User: The target is an unannotated protein from an Actinomycetes bacterium.

Target sequence: MIERIRTQGALGASGYIMMKMNSLVDPEIIDELYAAATAGAKIDLIVRGICCLRPGVPGLSEGIRVRSIVGRFLEHSRIYKFGADPTSAEYLIGSADMMPRNLDRRVEAITPITDPRLCSRLEEILTIELDDDVLAWSLGADGDWSKVPTTRGVDTHATLGQRTRQRSLTS

Starting binder: QSFRELFEEDYDKVISLLEEYGLDPSKDPLDVAYDVHDFWYDSPDDLSPEQKEQFQEAVRKFSKRNGIFFNPQQD

Folding the sequences together gives this model.
């Protein structure tokens, strides 16, 4: 994880990181994300639960955005993308969190995905969740969550359901 | 997780509200955040609309003071 973050930071303004996760609490990961953003990388984070990273702070996290998608169905998938170009980016999936109340809150198995069809599906999911303006909340530098204004009507749940149905018709 | 403004209006009220719901705010702030998160997901139906609003505001203030951000909006 950390080496991939550093690699994107080394690309400066050409670096890109997208992470979808349940919680972002590891101070080492957070510090590396700050360092990559300070180096010029753009970073998009979708955090369902607890986030200990402060986005949008001048000189620290200006290139970092944090969103939470709040909907009727909880979605716990963990998806990581390193690189801006979908045709060459590295995609990874994580196992479900082991919550601190159960076992070990920091343990996560991460698996690279190399199948182009699966990578395309992951990119679709990340794009829809990043574009969501119906269910999404944005974390500000002040620590407040604000509802993302609805302008396009992208609803993550409805859109993913519709594309799944469309895909099975066109197999 | 330094505190920004140790003097926050109603911080003592926030602490009292957490204690009223059986939460221990003297724990490490990250552990408190997990307890609050679990409580909010497990028990929102037991609260009146006014109590939910009070709890959401308490969560907001606790989160900002400790730098541990949690969106208490749920469906």
């Amino acid at each position: 994880m950390i080496e991939r973050i550093r690699t994107q930071g080394a690309l400066g303004a050409s670096g890109y990181i997208m992470m979808k996760m349940n919680s972002l609490v590891d101070p080492e990961i957070i510090d590396e994300l700050y360092a990559a953003a300070t180096a010029g990388a753009k970073i998009d984070l979708i955090v369902r639960g607890i986030c200990c990273l402060r986005p949008g702070v001048p000189g620290l996290s200006e290139g970092i955005r944090v969103r939470s998608i709040v909907g009727r169905f909880l979605e716990h998938s963990r998806i990581y993308k390193f690189g801006a170009d979908p045709t060459s980016a590295e995609y990874l999936i994580g196992s479900a969190d082991m919550m601190p109340r159960n076992l070990d809150r920091r343990v996560e198995a991460i698996t690279p995905i190399t199948d182009p069809r699966l990578c395309s599906r992951l990119e679709e999911i990340l794009t829809i969740e990043l574009d969501d303006d119906v269910l999404a909340w944005s974390l500000g530098a002040d620590g407040d969550w604000s509802k993302v204004p609805t302008t396009r009507g992208v609803d993550t749940h409805a859109t993913l359901g519709q594309r799944t149905r469309q895909r099975s018709l066109t197999s | 997780q330094s505190f920004r403004e140790l003097f926050e209006e109603d911080y003592d009220k926030v602490i009292s509200l957490l204690e009223e719901y059986g939460l221990d705010p003297s724990k490490d702030p990250l552990d408190v955040a997990y307890d609050v998160h679990d409580f909010w997901y497990d028990s929102p139906d037991d609260l009146s609309p006014e109590q939910k609003e009070q709890f959401q505001e308490a969560v907001r203030k606790f989160s900002k003071r400790n730098g541990i951000f949690f969106n208490p909006q749920q469906d």

All structures and mutation effects here come from computation, not experiment.

Is the binder mutant with phenylalanine 70 to isoleucine, asparagine 71 to phenylalanine and glutamine 73 to lysine predicted to bind more strongly or more weakly?

Reply: More strongly in the model, so it becomes the parent. Like the asparagine, loop residue Phe71 touches target Trp137 and Trp145, but it adds Gly49, Ser68 and Val70, with a backbone hydrogen bond to Gly49. Binder position 70 trades target Ile50 for a backbone hydrogen bond to Trp145, while position 73 loses its contacts. The ring plausibly suits this hydrophobic patch, though no mutation is isolated.

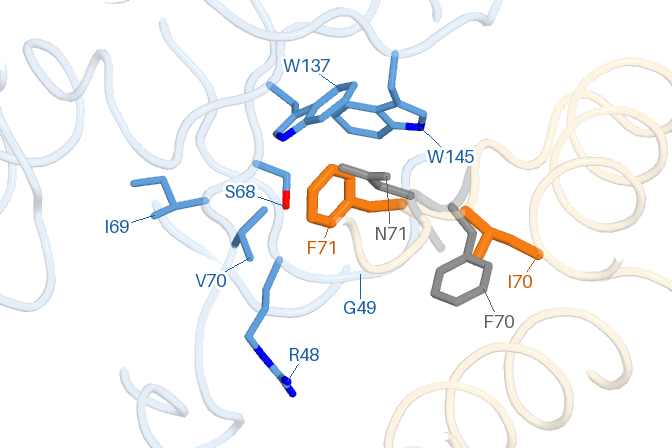
Asparagine 71 to phenylalanine and phenylalanine 70 to isoleucine near target Trp137 and Trp145, with old side chains gray, new ones orange and target residues blue. Here and below, any dashes link polar atoms that lie close in one sampled model; some don't hold up in repeat predictions, and the text doesn't count them.

User: Does arginine 60 to lysine give a poorer predicted binder than the parent?

Reply: No, a roughly equivalent one, and the parent stays. On helix 4, lysine keeps arginine's salt bridge to target Asp144, so either positive charge seems to serve.

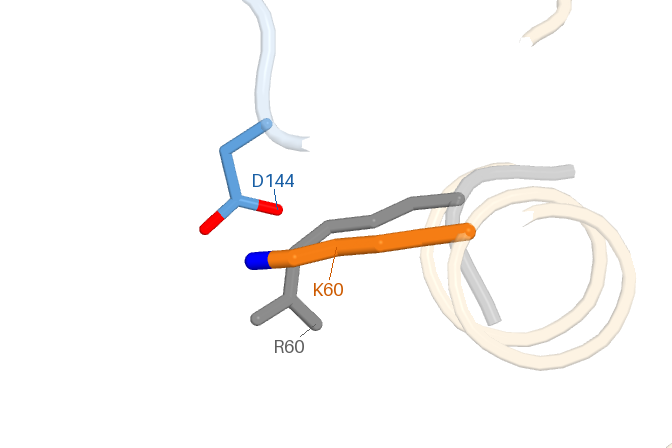
Arginine 60 to lysine beside target Asp144.

User: Do leucine 30 to lysine, arginine 60 to alanine and isoleucine 68 to phenylalanine raise predicted affinity?

Reply: No, it falls sharply, and no reliable complex emerges. The mutant replaces the side chains meeting target Val25, Asp144 and Cys52, respectively. Added charge, a lost salt bridge or extra bulk could each be responsible.

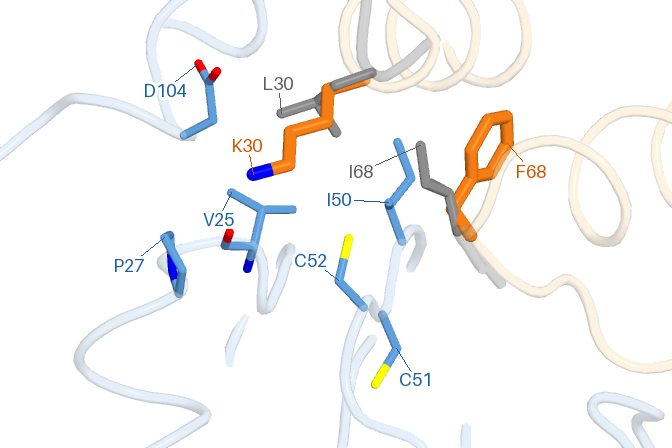
Leucine 30 to lysine and isoleucine 68 to phenylalanine in the parent's pose, near target Val25 and Cys52.

User: Is binding expected to strengthen or weaken with alanine 33 to glutamate, lysine 64 to glutamate and proline 72 to asparagine?

Reply: The prediction is much weaker, with the binder's placement uncertain. The parent's Lys64 pairs with target Asp144, which would probably repel glutamate. However, binder Ala33 grazes target Ile50 and Pro72 rests on target Trp145, so the cause may be shared.

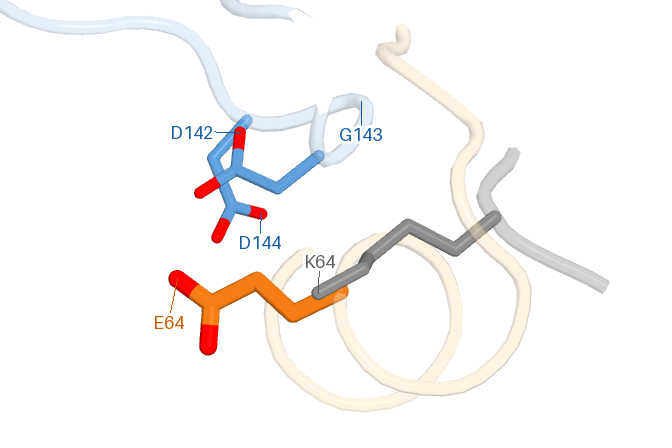
Lysine 64 to glutamate in the parent's pose, near target Asp142 and Asp144.

User: Does arginine 60 to tyrosine make a poorer binder?

Reply: Yes, binding is predicted to weaken. Tyrosine still touches target Asp144 but cannot form the salt bridge. Since lysine is tolerated, charge appears to be what matters.

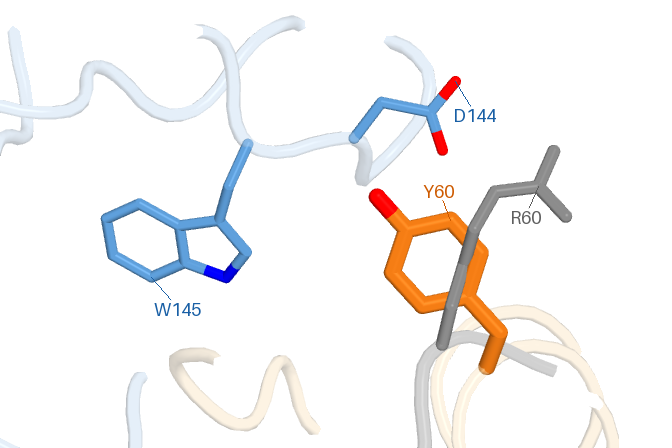
Arginine 60 to tyrosine near target Asp144 and Trp145.

User: Is affinity gained with leucine 30 to glutamine, aspartate 38 to glutamate and glycine 67 to phenylalanine?

Reply: No, the model shows a large loss and no dependable binding position. Glutamine puts a polar group by target Val25, and phenylalanine may crowd the loop where glycine skims target Cys51 and Cys52. Binder Asp38 has no stable partner in this parent.

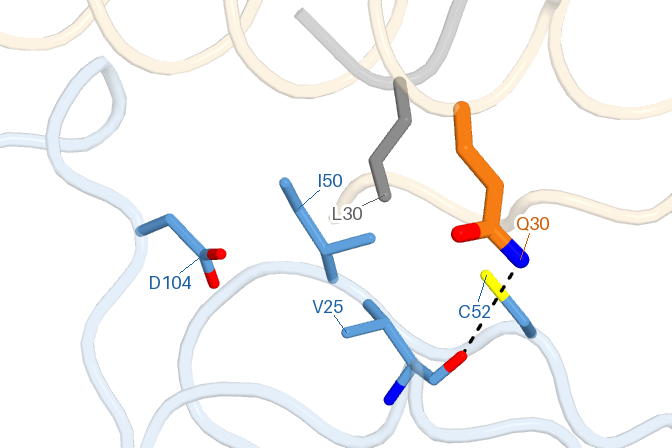
Leucine 30 to glutamine near target Val25 and Ile50.

User: Which describes isoleucine 68 to leucine, stronger or weaker?

Reply: Far weaker in the prediction, which no longer places the binder reliably. Binder Ile68 lies against target Cys52. Leucine is equally large and similarly hydrophobic, so isoleucine's branching near the backbone may matter for the fit or the loop's shape.

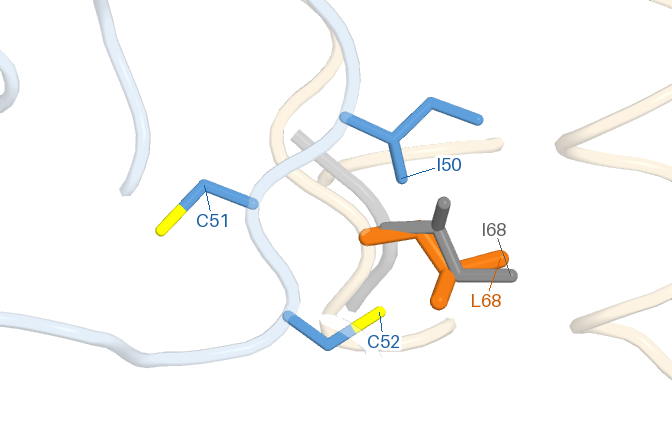
Isoleucine 68 to leucine beside target Cys51 and Cys52.

User: Do leucine 30 to tyrosine, alanine 33 to leucine and aspartate 35 to glycine impair binding?

Reply: Yes, severely in the model, leaving the docking unresolved. Larger side chains may crowd target Val25 and Ile50. Binder Asp35 has no lasting contact in this parent, but glycine could destabilize helix 3.

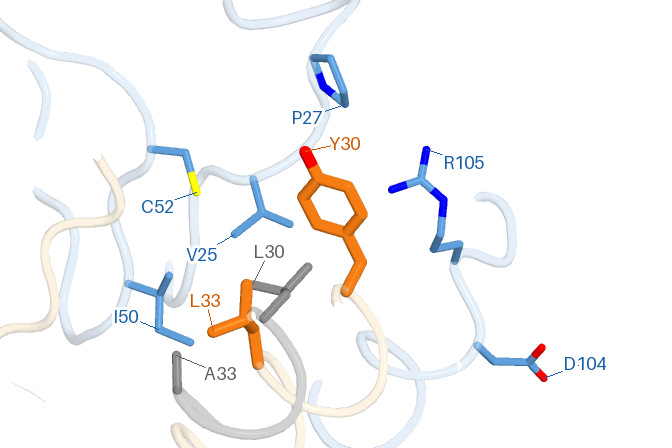
Leucine 30 to tyrosine and alanine 33 to leucine near target Val25 and Ile50.

User: Do tyrosine 41 to glutamate, phenylalanine 69 to tyrosine and glutamine 74 to serine improve affinity?

Reply: No, predicted affinity is about the same, so the parent is retained. Binder Glu41 gains a salt bridge to target Arg48, Tyr69 preserves the phenylalanine's contacts, and Ser74 loses a faint touch on target Val70. The new bridge brings no evident net benefit.

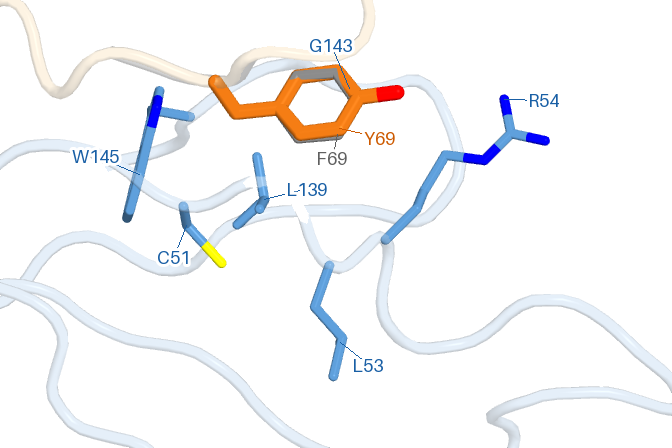
Phenylalanine 69 to tyrosine among target Leu53, Arg54 and Leu139.

User: Stronger or weaker with tyrosine 34 to leucine, phenylalanine 71 to tyrosine and proline 72 to serine?

Reply: Much weaker, the model suggests, with no trustworthy complex. Leucine cannot make binder Tyr34's hydrogen bond to target Ser23, and loses the ring against Ile50. Binder Tyr71 brings a hydroxyl to the target's tryptophan patch, and serine removes the proline on target Trp145. Their effects cannot be separated.

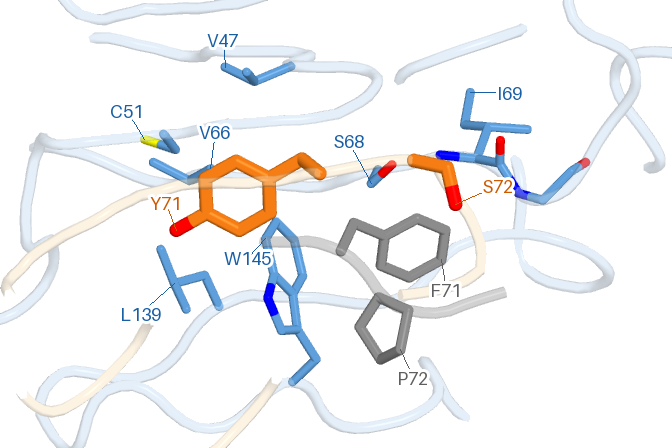
Phenylalanine 71 to tyrosine and proline 72 to serine in the parent's pose, near target Ser68 and Trp145.

User: Is the mutant with tyrosine 41 to arginine, isoleucine 68 to valine and phenylalanine 69 to leucine a poorer binder?

Reply: Yes, far poorer by prediction, and its orientation is uncertain. Smaller loop residues may underfill the sites at target Cys52 and at Leu53, Arg54 and Leu139. Arginine, replacing an unengaged tyrosine, could also repel target Arg48.

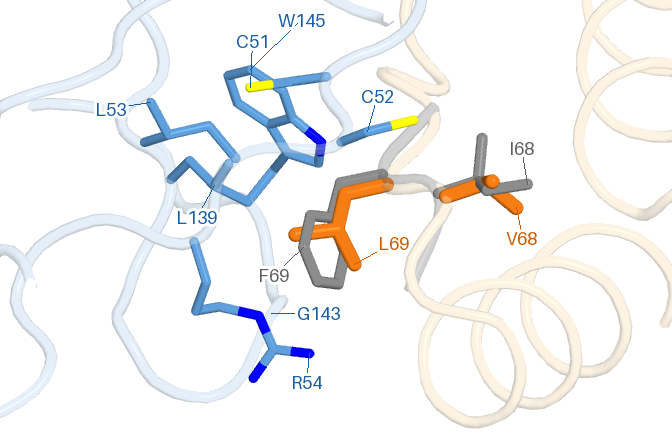
Phenylalanine 69 to leucine and isoleucine 68 to valine near target Cys52 and Leu139.

User: Do alanine 33 to phenylalanine, histidine 37 to arginine and lysine 64 to valine increase affinity?

Reply: No, computed affinity drops steeply and no arrangement is convincing. Binder Ala33 and His37 sit by target Ile50, where larger residues may not fit, and valine forfeits the salt bridge to target Asp144.

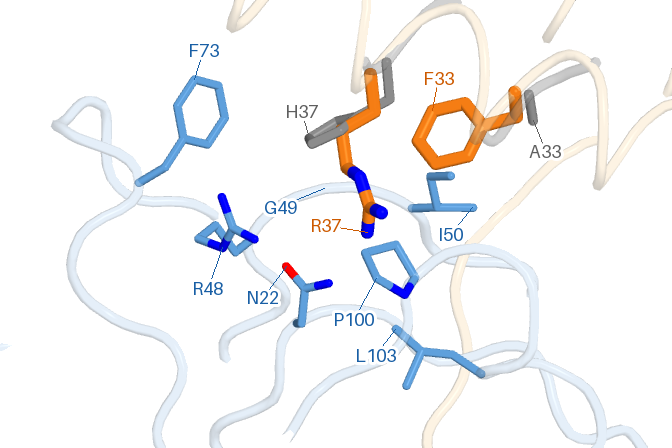
Histidine 37 to arginine and alanine 33 to phenylalanine in the parent's pose, near target Gly49 and Ile50.

User: Stronger or weaker with tyrosine 41 to glutamate, proline 72 to isoleucine and aspartate 75 to asparagine?

Reply: Predicted to be stronger, making this the new parent. Binder Glu41 again pairs with target Arg48, and Tyr34 and Asp38 now engage target Arg101. Binder Ile72 gives up proline's contact with target Trp145, and position 75 remains free. Glu41 also appears in a neutral mutant, so it cannot take sole credit.

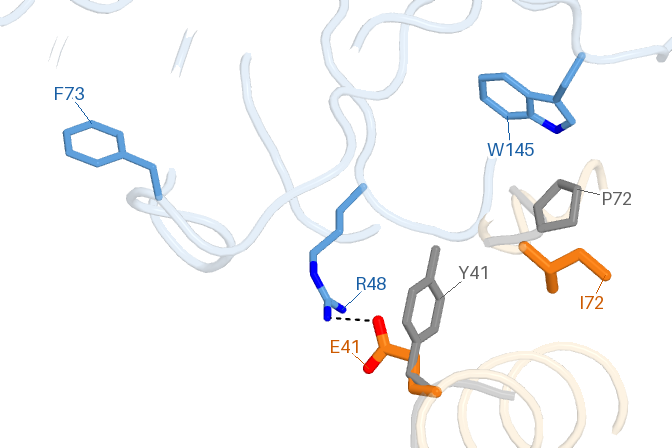
Tyrosine 41 to glutamate and proline 72 to isoleucine near target Arg48 and Trp145.

User: Do leucine 23 to isoleucine, tyrosine 34 to phenylalanine and glutamine 74 to serine weaken binding?

Reply: No, predicted binding improves, and all three carry forward. Binder Phe34 loses hydrogen bonds to target Ser23 and Arg105 but still lies against Ser23 and Ile50, suggesting the hydroxyl is dispensable. Binder position 23 stays unengaged, and Ser74 lets go of target Trp137. These contacts do not clearly explain the gain.

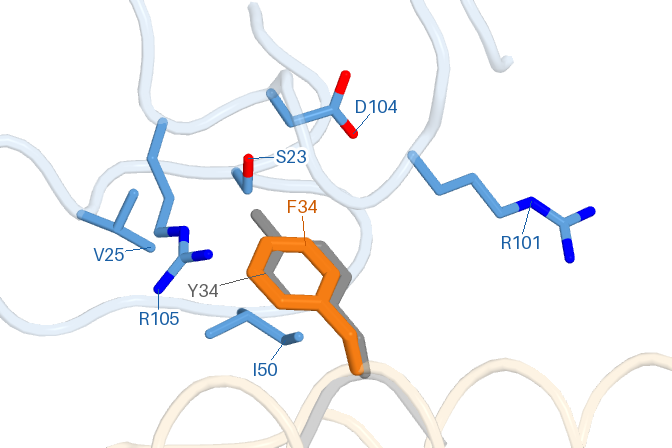
Tyrosine 34 to phenylalanine near target Ser23, Ile50 and Arg105.

User: Do phenylalanine 34 to lysine, aspartate 38 to leucine and glycine 67 to valine add affinity?

Reply: No, they reduce it in the model. Binder Lys34 still touches target Ile50 but brings positive charge near Arg101, just as leucine removes a nearby acid, so repulsion is plausible. Binder Val67 only brushes target Cys52, and Arg60 loses its packing against target Asp144.

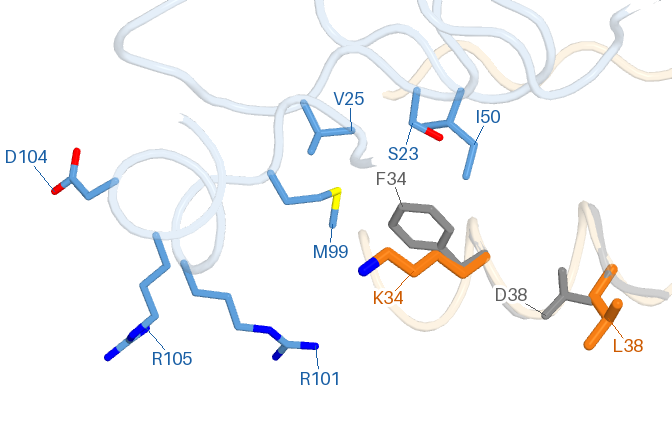
Phenylalanine 34 to lysine and aspartate 38 to leucine near target Ile50 and Arg101.

User: Is lysine 61 to isoleucine stronger or weaker than the parent?

Reply: Stronger by prediction, and it becomes the parent. Neither side chain at this helix 4 position holds a target contact, so any benefit is presumably indirect.

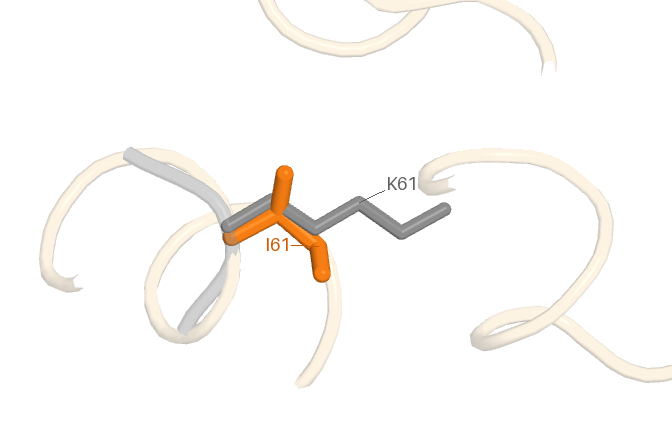
Lysine 61 to isoleucine, with no target residue close enough to draw.

User: Does phenylalanine 69 to tyrosine alone give a poorer binder?

Reply: No, modelled binding is about equal, and phenylalanine stays. Both make a backbone hydrogen bond to target Cys51 and pack against Leu53, Arg54, Leu139 and Gly143. This site apparently has room for a hydroxyl.

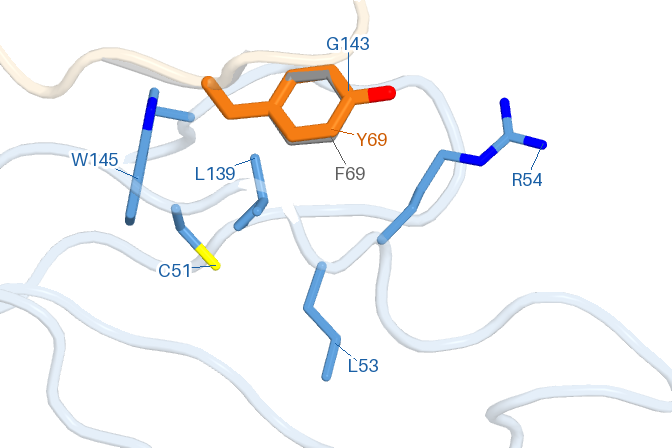
Phenylalanine 69 to tyrosine beside target Cys51, Arg54 and Leu139.

User: Is affinity raised by alanine 33 to leucine, lysine 64 to proline and phenylalanine 71 to tyrosine?

Reply: No, the predicted loss is large, with no credible complex. Leucine may crowd target Ile50, proline removes the bridge to target Asp144 and may disrupt helix 4, and tyrosine again adds polarity by the target's tryptophans.

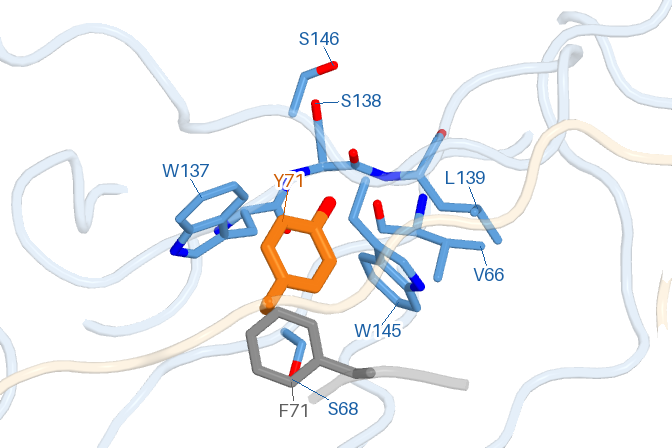
Phenylalanine 71 to tyrosine in the parent's pose, near target Trp137 and Trp145.

User: Which design is best overall, and what does this target want?

Reply: The parent that gained isoleucine 61 is best, predicted to bind far better than the start, with a confidently modelled interface.

Final binder: QSFRELFEEDYDKVISLLEEYGIDPSKDPLDVAFDVHDFWEDSPDDLSPEQKEQFQEAVRIFSKRNGIFIFIKSN

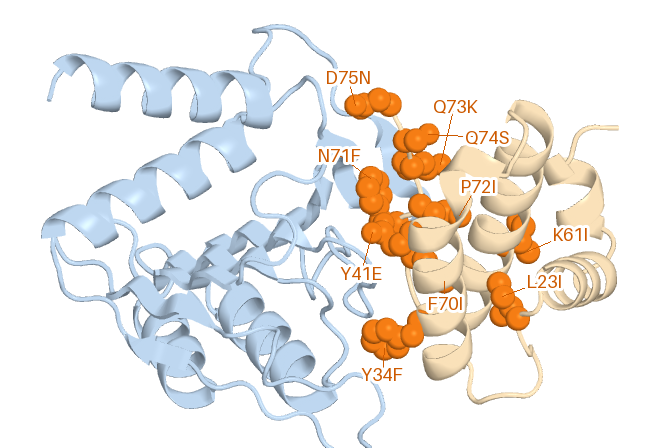
The final complex, with the target pale blue, the binder pale orange and side chains that differ from the start as orange spheres.

The predictions favor a hydrophobic binder loop with backbone hydrogen bonds to target Gly49, Cys51 and Trp145. It carries isoleucine at 68 against target Cys52, phenylalanine or tyrosine at 69 by target Leu139, isoleucine at 70, and phenylalanine at 71 against the target's tryptophans.

On helix 3, they favor binder Leu30, Phe34 and His37 over target Val25 and Ile50, with acids at 35, 38 and 41 facing target Arg101 and Arg48. On helix 4, they favor positive charges at 60 and 64 for target Asp144, and isoleucine at 61.

The clearest things to avoid in the binder are leucine at 68 and losing the charge at 60. Bulk at 33 or 67, lysine at 34, tyrosine at 71 and replacing Leu30 or Lys64 also look unfavorable, but only on the evidence of combined mutations.